The target is a secreted protein, or possibly one domain of it, and the binder is an antibody Fv.

Target sequence: MVRLRSALLALLTAAACVALPGSWASASPGDTATMCSSSLTPSGWVDVQWWNSWACGTTFNPNMKKIQQVSGMPIGSTVNACASTLPPAGWVQVNRFYSGACQYSAVPSHDPNTWTIKRVS

Starting binder: VH: EVQLVESGGGLVQPGGSLRLSCAASGFTFGNPGIHWVRQAPGKGLEWVAYISGDGSITSYADSVKGRFTISADTSKNTAYLQMNSLRAEDTAVYYCARYSFEPVRTSGKFGTELKAYWGQGTLVTVSS VL: DIQMTQSPSSLSASVGDRVTITCRASQSIYNYLAWYQQKPGKAPKLLIYSASTLASGVPSRFSGSRSGTDFTLTISSLQPEDFATYYCQQGYGGVATFGQGTKVEIK

Here is the predicted structure of the unmutated complex.
């Protein structure tokens, strides 16, 4: 007596273990991603780190960035965001400081380049 | 399916010219752009040039500056390498390559991965 | 110009061996280094970018590390499909430079 239900379940289980194409819309609050700086940071995300990679083109400027989704984080949440993005609606800038992670300019500087942002609404 | 297909290789005399094409499919030309990398027979890899998808950023290896020009036509999803004043040492397989950070889900977790796409290469032979 | 000195130029190893390949940059390139695998007649395949981050679909037996201007590719347990030529590539500044390559052959 053949167990057809078990075979069908095994096939579905095997398919679920494979890495699948994603979409930006499927990201959750707090998720991070990496992209080339030539692409705009999506709405609801902020830049949290920059560096350089020839995969994003050969240049002296930092051209690769790590972004974090802040849309949907609980009220009161804080994130340290590079000044290369503005906080989304409902977030305010509460502290400004220098971070080596946020060296997104070609000109070296220790000027403040990072904001702590906080969700207030 | 994302693909890059090079074309335009062939036999050419020293001092001659060729134009290579890198046709992209499965994605819209843009960020990031296209690199050209060559490999002489039996030798290692040599980066040649880069162009951004909007054409605003270009760069060249010293060995080809002034002789090669990279360009892009976004309406045709194609990058070009115009090779002038060709020399014997330009004989190589020419690859085009594109890199893209793409969203993925692995075991239900969102992330991005760097994917590298290379064409099959097109042979350029510069010989009398 | 930034020079990449890759060593060794070739090595022989057996399946299961730990293999180490090094590249030295002539100046600081921070973490702007990638590793590639190439088999005869095929285009190069990206293994590692940003010195230590695995590219999509690359097995975890591959790893990369940096100490100053010295960069290392390690294969923790060599597999039959790993016999190939390996290249490092720096991408700091306005140009890119490949190392000379390391051919990994079966012993």
């Amino acid at each position: 007596m053949v167990r057809l239900r078990s075979a069908l379940l095994a096939l579905l289980t095997a398919a679920a273990c494979v890495a699948l194409p994603g979409s930006w819309a499927s990201a959750s609050p707090g998720d991070t991603a990496t992209m080339c700086s030539s692409s705009l940071t999506p709405s609801g995300w902020v830049d949290v780190q920059w560096w350089n990679s020839w995969a994003c083109g050969t240049t002296f400027n930092p051209n690769m960035k790590k972004i974090q989704q802040v849309s949907g984080m609980p009220i009161g949440s804080t994130v340290n965001a590079c000044a290369s993005t503005l906080p989304p609606a409902g977030w305010v800038q509460v502290n400004r400081f220098y971070s080596g992670a946020c060296q997104y300019s070609a000109v070296p500087s220790h000027d403040p380049n990072t904001w702590t942002i906080k969700r207030v609404s | 399916e994302v693909q890059l297909v090079e074309s335009g290789g062939g036999l050419v005399q020293p001092g001659g010219s060729l134009r290579l094409s890198c046709a992209a499919s499965g994605f819209t030309f843009g960020n990031p752009g296209i690199h050209w990398v060559r490999q002489a027979p039996g030798k290692g890899l040599e980066w040649v040039a880069y162009i951004s998808g909007d054409g605003s950023i270009t760069s060249y290896a010293d060995s080809v500056k002034g002789r090669f020009t990279i360009s892009a036509d976004t309406s045709k999803n194609t990058a070009y390498l115009q090779m002038n004043s060709l020399r014997a040492e330009d004989t190589a397989v020419y690859y085009c390559a594109r890199y893209s950070f793409e969203p993925v889900r692995t075991s239900g977790k969102f992330g991005t991965e760097l994917k590298a796409y290379w064409g099959q290469g097109t042979l350029v032979t510069v010989s009398s | 110009d930034i020079q990449m000195t890759q060593s060794p130029s070739s090595l022989s190893a057996s399946v299961g061996d730990r293999v180490t390949i090094t590249c030295r940059a002539s100046q600081s390139i921070y973490n702007y280094l990638a590793w590639y695998q190439q088999k005869p007649g095929k285009a190069p395949k990206l293994l590692i970018y940003s010195a230590s981050t695995l590219a999509s679909g690359v097995p975890s037996r591959f790893s990369g590390s940096r100490s100053g201007t010295d960069f290392t590719l390690t294969i923790s347990s060599l597999q039959p499909e790993d016999f190939a030529t390996y290249y490092c590539q720096q991408g700091y500044g306005g140009v890119a430079t490949f190392g000379q390559g390391t051919k990994v052959e079966i012993k």

Numbering is sequential along each chain and follows no antibody scheme. The site has two main regions: the heavy-chain CDR-H3 loop lies along the target's Leu20 to Cys36 and Trp45, while both antibody chains meet the stretch around the target's Trp54.

Every structure here, like every gain, loss or unchanged outcome, is a computational estimate rather than a measurement. Each mutant is made from and compared with the baseline, the best design so far.

## Mutant 1

What happens when heavy-chain Tyr50Phe is combined with light-chain Gly91Ile/Gly94Thr/Ala96Asn?

Result: The modelled interface deteriorates sharply, and the starting design remains the baseline. Heavy-chain Tyr50 rested against the target's Gly57, while the small light-chain CDR-L3 residues lay near the target's Asn52, Trp54 and Thr58. Enlarging them may crowd this region, but the mutant has no reliable pose, and no single mutation can be blamed.

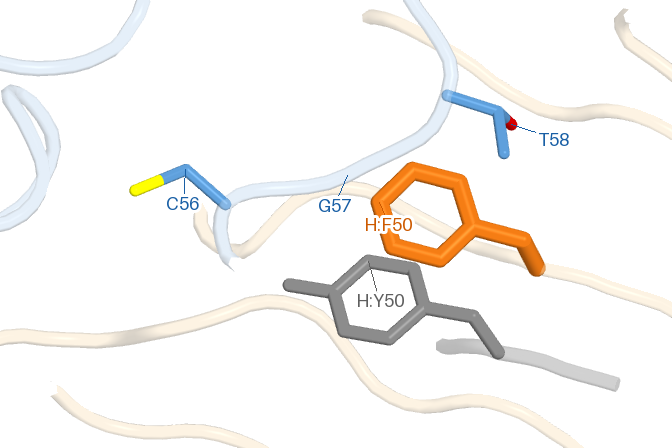
Heavy-chain Tyr50Phe, with the old side chain gray, the new one orange, and the target's Cys56, Gly57 and Thr58 blue. Dashes in these pictures mark polar contacts in a single prediction; the text goes by what most predictions agree on, which may be fewer bonds.

## Mutant 2

How does heavy-chain Asn31Phe/Phe101Ile/Leu114Asp fare with light-chain Tyr32Gln?

Result: The modelled interface deteriorates, so nothing is kept. In the baseline, heavy-chain Asn31 hydrogen-bonds to the target's Ser38 and Ser39, heavy-chain Phe101 covers its Thr34, Met35, Cys36 and Met64, and heavy-chain Leu114 meets its Ala55. Light-chain Tyr32 lies against the target's Trp51 and Asn52. The mutant cannot be placed with confidence, though lost aromatic packing and a charge beside nonpolar Ala55 are plausible costs.

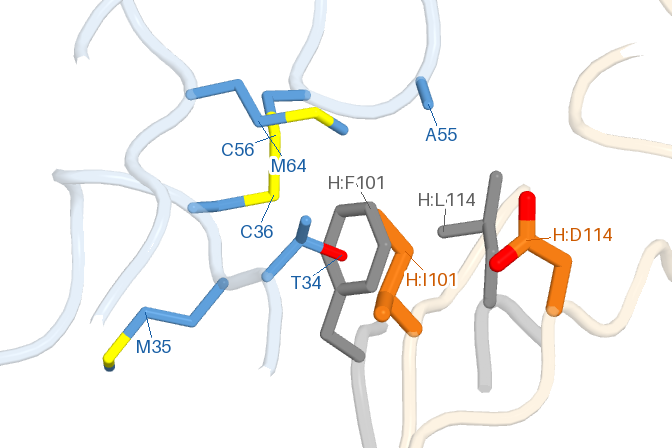
Heavy-chain Phe101Ile/Leu114Asp with the target's Thr34, Met35, Cys36, Ala55 and Met64.

## Mutant 3

What follows from heavy-chain Tyr99Asp/Leu114Val plus light-chain Tyr32Trp/Gln89Leu?

Result: The modelled interface deteriorates greatly, and the baseline stands. All four original residues contacted the target between Trp51 and Ala55. Heavy-chain Tyr99 and light-chain Gln89 both pressed against the target's Trp54, the glutamine also hydrogen-bonding to it. Disturbing this tryptophan's surroundings may be responsible, although no dependable pose shows the new contacts.

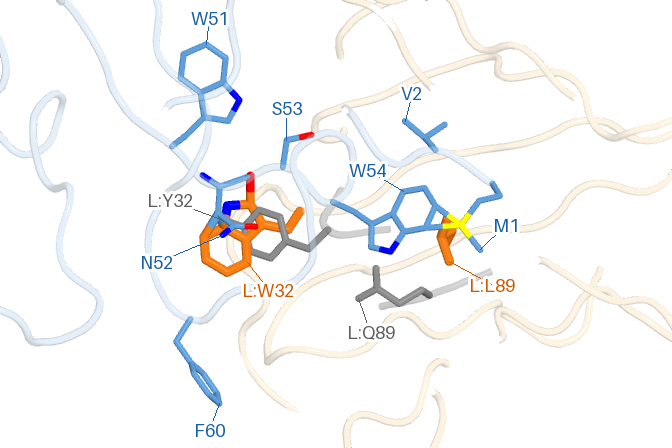
Light-chain Tyr32Trp/Gln89Leu with the target's Trp51, Asn52, Ser53 and Trp54.

## Mutant 4

What is the effect of heavy-chain Arg105Ser with light-chain Tyr32Gln?

Result: The modelled interface improves, and both mutations enter the baseline. Heavy-chain Ser105 keeps the backbone hydrogen bond with the target's Leu20 but gives up arginine's bonds to its Ser26. In CDR-L1, light-chain Gln32 still touches the target's Asn52 and bonds to its backbone, while leaving Trp51. Heavy-chain Phe110 also gains contact with the target's Ala33. These shifts do not clearly explain the improvement.

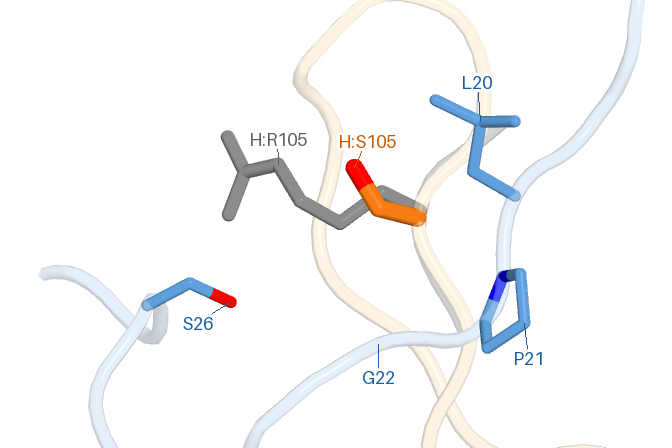
Heavy-chain Arg105Ser with the target's Leu20, Pro21, Gly22 and Ser26.

## Mutant 5

How does the design respond to heavy-chain His35Leu/Tyr50Trp/Ile57Met/Tyr99His?

Result: The modelled interface deteriorates, and the set is dropped. Heavy-chain Leu35 has no polar side chain to replace histidine's hydrogen bond to the backbone of the target's Trp54. Heavy-chain Pro32 and Leu114 lose contact with the target's Cys36 and Ala55, respectively. These losses may outweigh the gains, which include heavy-chain Trp50 reaching the target's Cys56 and heavy-chain His99 bonding to its Ala55 backbone.

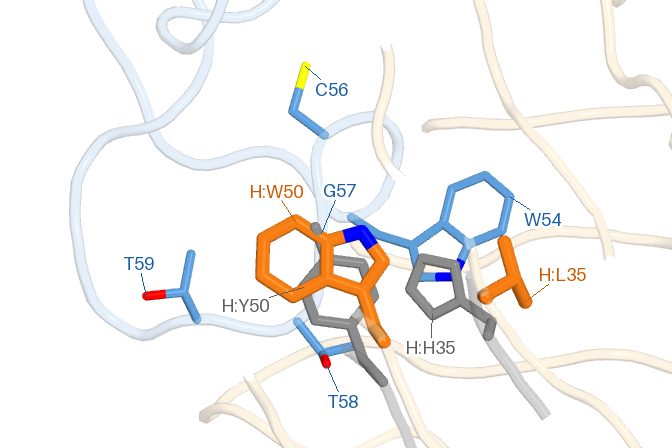
Heavy-chain His35Leu/Tyr50Trp with the target's Trp54, Cys56, Gly57 and Thr58.

## Mutant 6

What does light-chain Gly94Tyr do in CDR-L3?

Result: The modelled interface is essentially unchanged, so glycine stays. This position's backbone hydrogen bond moves from the target's Thr59 to Thr58, and the new ring leans on the target's Phe60. There appears to be room for a large side chain, but little advantage.

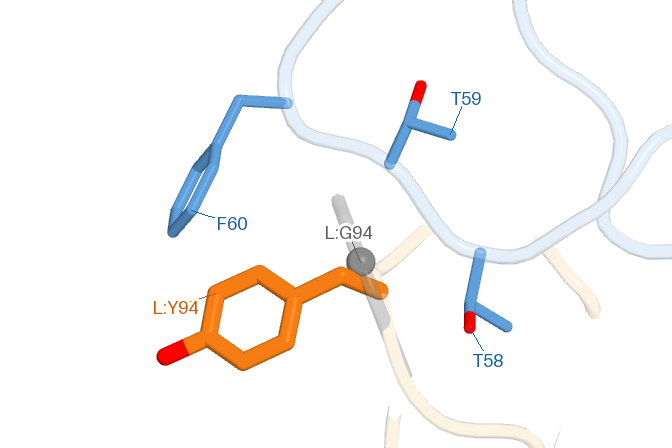
Light-chain Gly94Tyr with the target's Thr58, Thr59 and Phe60.

## Mutant 7

What comes of heavy-chain Ser105Lys/Thr106Gly/Phe110Gly with light-chain Gly94Ser?

Result: A severe deterioration of the modelled interface leaves the baseline in place. Heavy-chain Phe110 sat among the target's Trp24, Ala27, Asp31, Ala33 and Trp45, and heavy-chain Thr106 touched its Ala19. Replacing the phenylalanine with glycine would empty a largely hydrophobic pocket. That is a likely cause, but four mutations and no trustworthy pose leave it unproven.

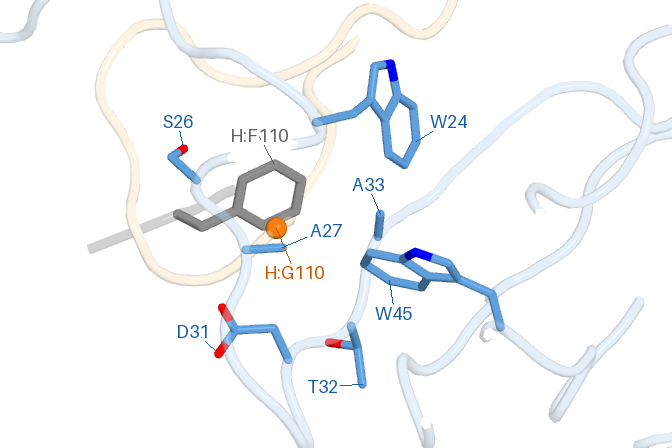
Heavy-chain Phe110Gly, laid onto the earlier design's pose, with the target's Trp24, Ala27, Asp31, Ala33 and Trp45.

## Mutant 8

What happens with the reversion heavy-chain Ser105Arg?

Result: The modelled interface holds about level, and serine is retained. Arginine only grazes the target's Ser26 and lacks serine's backbone bond with its Leu20. Since this mutant differs from the start only by light-chain Tyr32Gln, that mutation probably supplied most of the gain in Mutant 4.

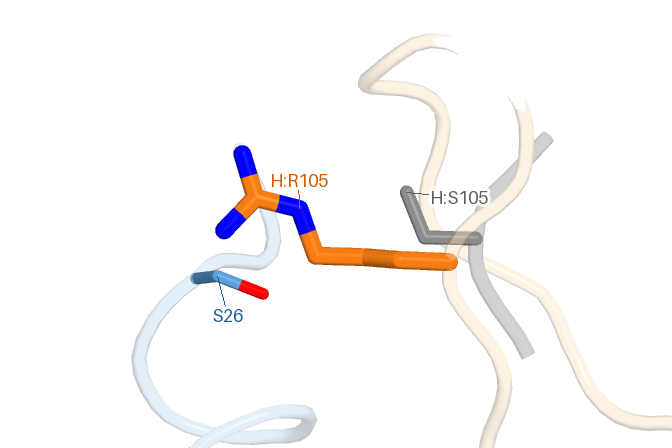
Heavy-chain Ser105Arg with the target's Ser26, the old binder laid onto the new pose.

## Mutant 9

How does heavy-chain Pro103Ile fare in CDR-H3?

Result: The modelled interface improves, making this the baseline. Proline lay against the target's Gly22 and Ser23, and isoleucine extends that contact to Trp24. However, backbone bonds to the target's Gly22 and Leu20 disappear, as does contact between heavy-chain Phe110 and the target's Ala33. A branched hydrophobic side chain, or release from proline's rigid ring, may let the loop fit better.

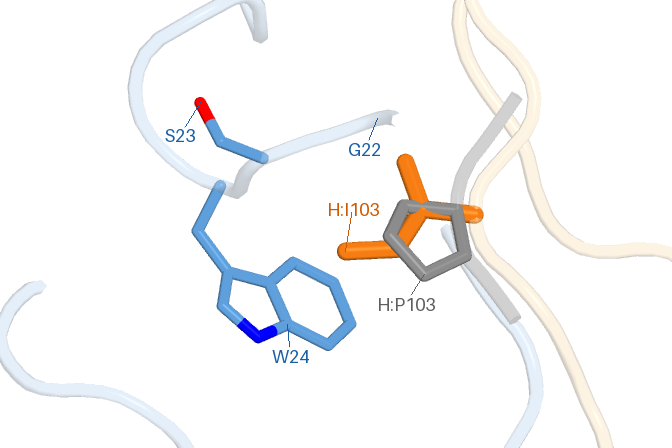
Heavy-chain Pro103Ile with the target's Gly22, Ser23 and Trp24.

## Mutant 10

What is the effect of heavy-chain Leu114Asn with light-chain Gly93Asn?

Result: The modelled interface deteriorates steeply, and neither mutation is kept. Heavy-chain Leu114 made nonpolar contact with the target's Ala55, while light-chain Gly93 only brushed its Phe60. Asparagine may be too polar for the first position or restrict the backbone at the second. With no reliable pose, both ideas remain tentative.

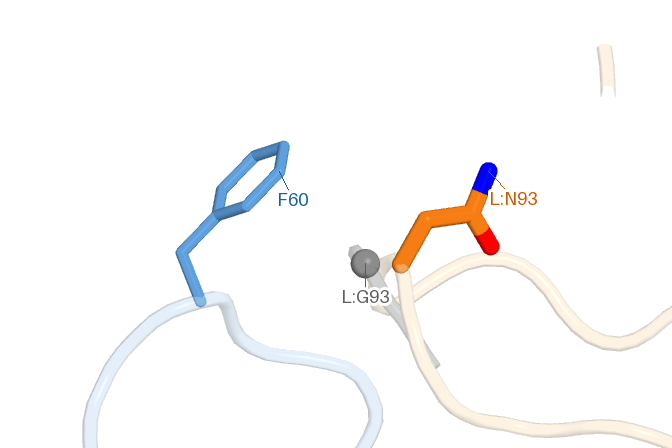
Light-chain Gly93Asn, laid onto the earlier design's pose, with the target's Phe60.

## Mutant 11

What follows when heavy-chain Ile103Pro accompanies light-chain Gln32Arg?

Result: The modelled interface deteriorates, so the baseline stays. Backbone hydrogen bonds to the target's Gly22 and Leu20 return, and light-chain Arg32 reaches the target's Trp51 while keeping the bond to its Asn52 backbone. Even the restored proline touches the target's Trp24, so the contacts do not explain the decline. It agrees with the earlier preference for isoleucine, though arginine may contribute.

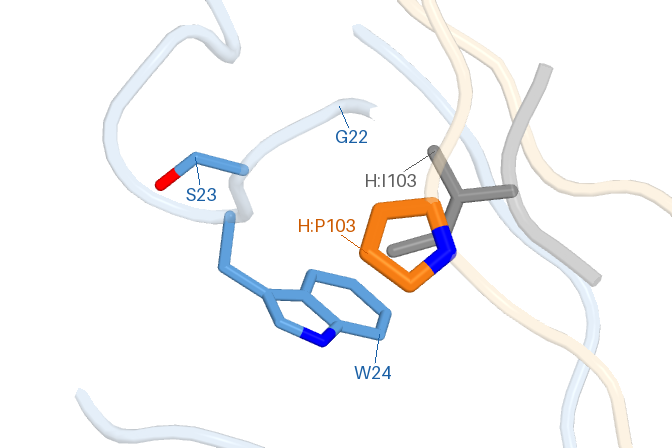
Heavy-chain Ile103Pro with the target's Gly22, Ser23 and Trp24.

## Mutant 12

What does heavy-chain Phe110Tyr do in CDR-H3?

Result: The modelled interface deteriorates sharply, and phenylalanine stays. Tyrosine still contacts the target's Trp24, Ala27, Asp31 and Trp45, losing Ser26 but adding a hydrogen bond to the Ser23 backbone. Such modest changes hardly account for so large an effect. Perhaps fitting a hydroxyl into this mostly nonpolar pocket costs more than the bond repays.

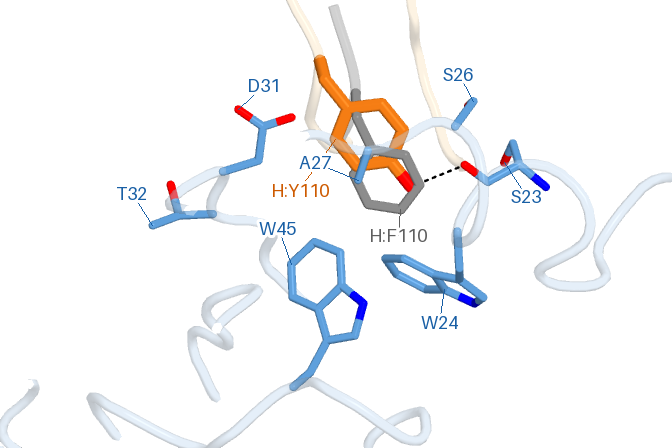
Heavy-chain Phe110Tyr with the target's Ser23, Trp24, Ala27, Asp31 and Trp45.

## Mutant 13

How does heavy-chain Thr106Ile/Ser107Gly fare with light-chain Tyr49Trp/Ala96Trp?

Result: The modelled interface improves, and all four mutations join the baseline. These positions previously had little or no steady contact. Now heavy-chain Ile106 rests on the target's Ala19, and heavy-chain Gly107 forms a backbone hydrogen bond with its Ala15. Light-chain Trp49, in the framework, meets the target's Trp54, Ala55 and Met64, while light-chain Trp96 meets its Trp54 and Thr58.

The added hydrophobic packing plausibly outweighs the hydrogen bonds to the target's backbone that heavy-chain His35 and Ser59 lose, although no mutation can be credited alone.

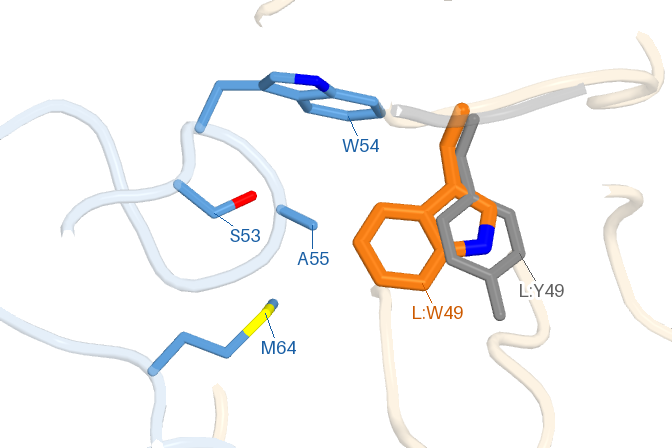
Light-chain Tyr49Trp with the target's Ser53, Trp54, Ala55 and Met64, the old binder laid onto the new pose.

## Mutant 14

How does the design respond to heavy-chain Phe110Leu?

Result: The modelled interface deteriorates greatly, and the mutation is discarded. Leucine still touches the target's Trp24, Ala27 and Trp45, but no longer reaches its Ser26, Asp31 or Ala33. Taken with the tyrosine outcome, this suggests that the pocket prefers a side chain that is both aromatic and nonpolar.

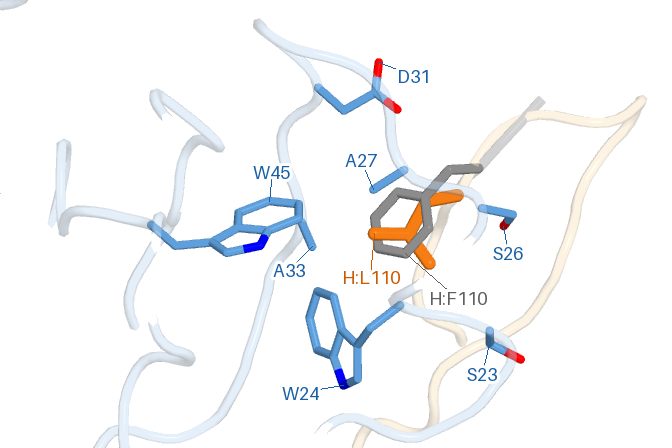
Heavy-chain Phe110Leu with the target's Trp24, Ser26, Ala27, Asp31, Ala33 and Trp45.

## What the predictions favor

The best design is Mutant 13, carrying heavy-chain Pro103Ile/Arg105Ser/Thr106Ile/Ser107Gly and light-chain Tyr32Gln/Tyr49Trp/Ala96Trp relative to the start. Its modelled interface is far better than the starting one and is predicted with moderate confidence.

Final binder: VH: EVQLVESGGGLVQPGGSLRLSCAASGFTFGNPGIHWVRQAPGKGLEWVAYISGDGSITSYADSVKGRFTISADTSKNTAYLQMNSLRAEDTAVYYCARYSFEIVSIGGKFGTELKAYWGQGTLVTVSS VL: DIQMTQSPSSLSASVGDRVTITCRASQSIYNQLAWYQQKPGKAPKLLIWSASTLASGVPSRFSGSRSGTDFTLTISSLQPEDFATYYCQQGYGGVWTFGQGTKVEIK

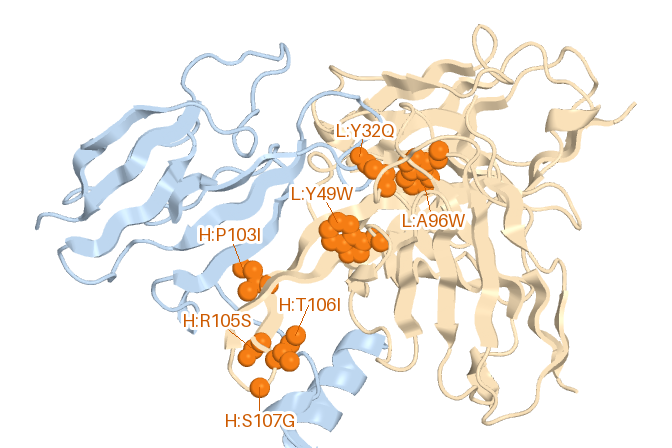
The whole final complex, with the target pale blue, the binder pale orange, and side chains that differ from the start as orange spheres.

The predictions most clearly favor phenylalanine at heavy-chain 110, against the target's Trp24 and Trp45. They also prefer isoleucine to proline at heavy-chain 103, while serine and arginine serve about equally at heavy-chain 105. The best design retains aromatic heavy-chain Phe101 against the target's Met35 and Met64.

Around the target's Trp54, they favor polar, uncharged glutamine at light-chain 32 amid hydrophobic packing from light-chain Trp49 and Trp96 and heavy-chain Tyr99 and Leu114. Support for these packing residues, as for heavy-chain Phe101, Ile106 and Gly107, comes only from combined mutations.

The predictions argue against shrinking heavy-chain Phe110 or adding a hydroxyl to it and, less certainly, against polar replacements for heavy-chain Leu114. An added hydrogen bond alone is a poor guide to predicted improvement at this site.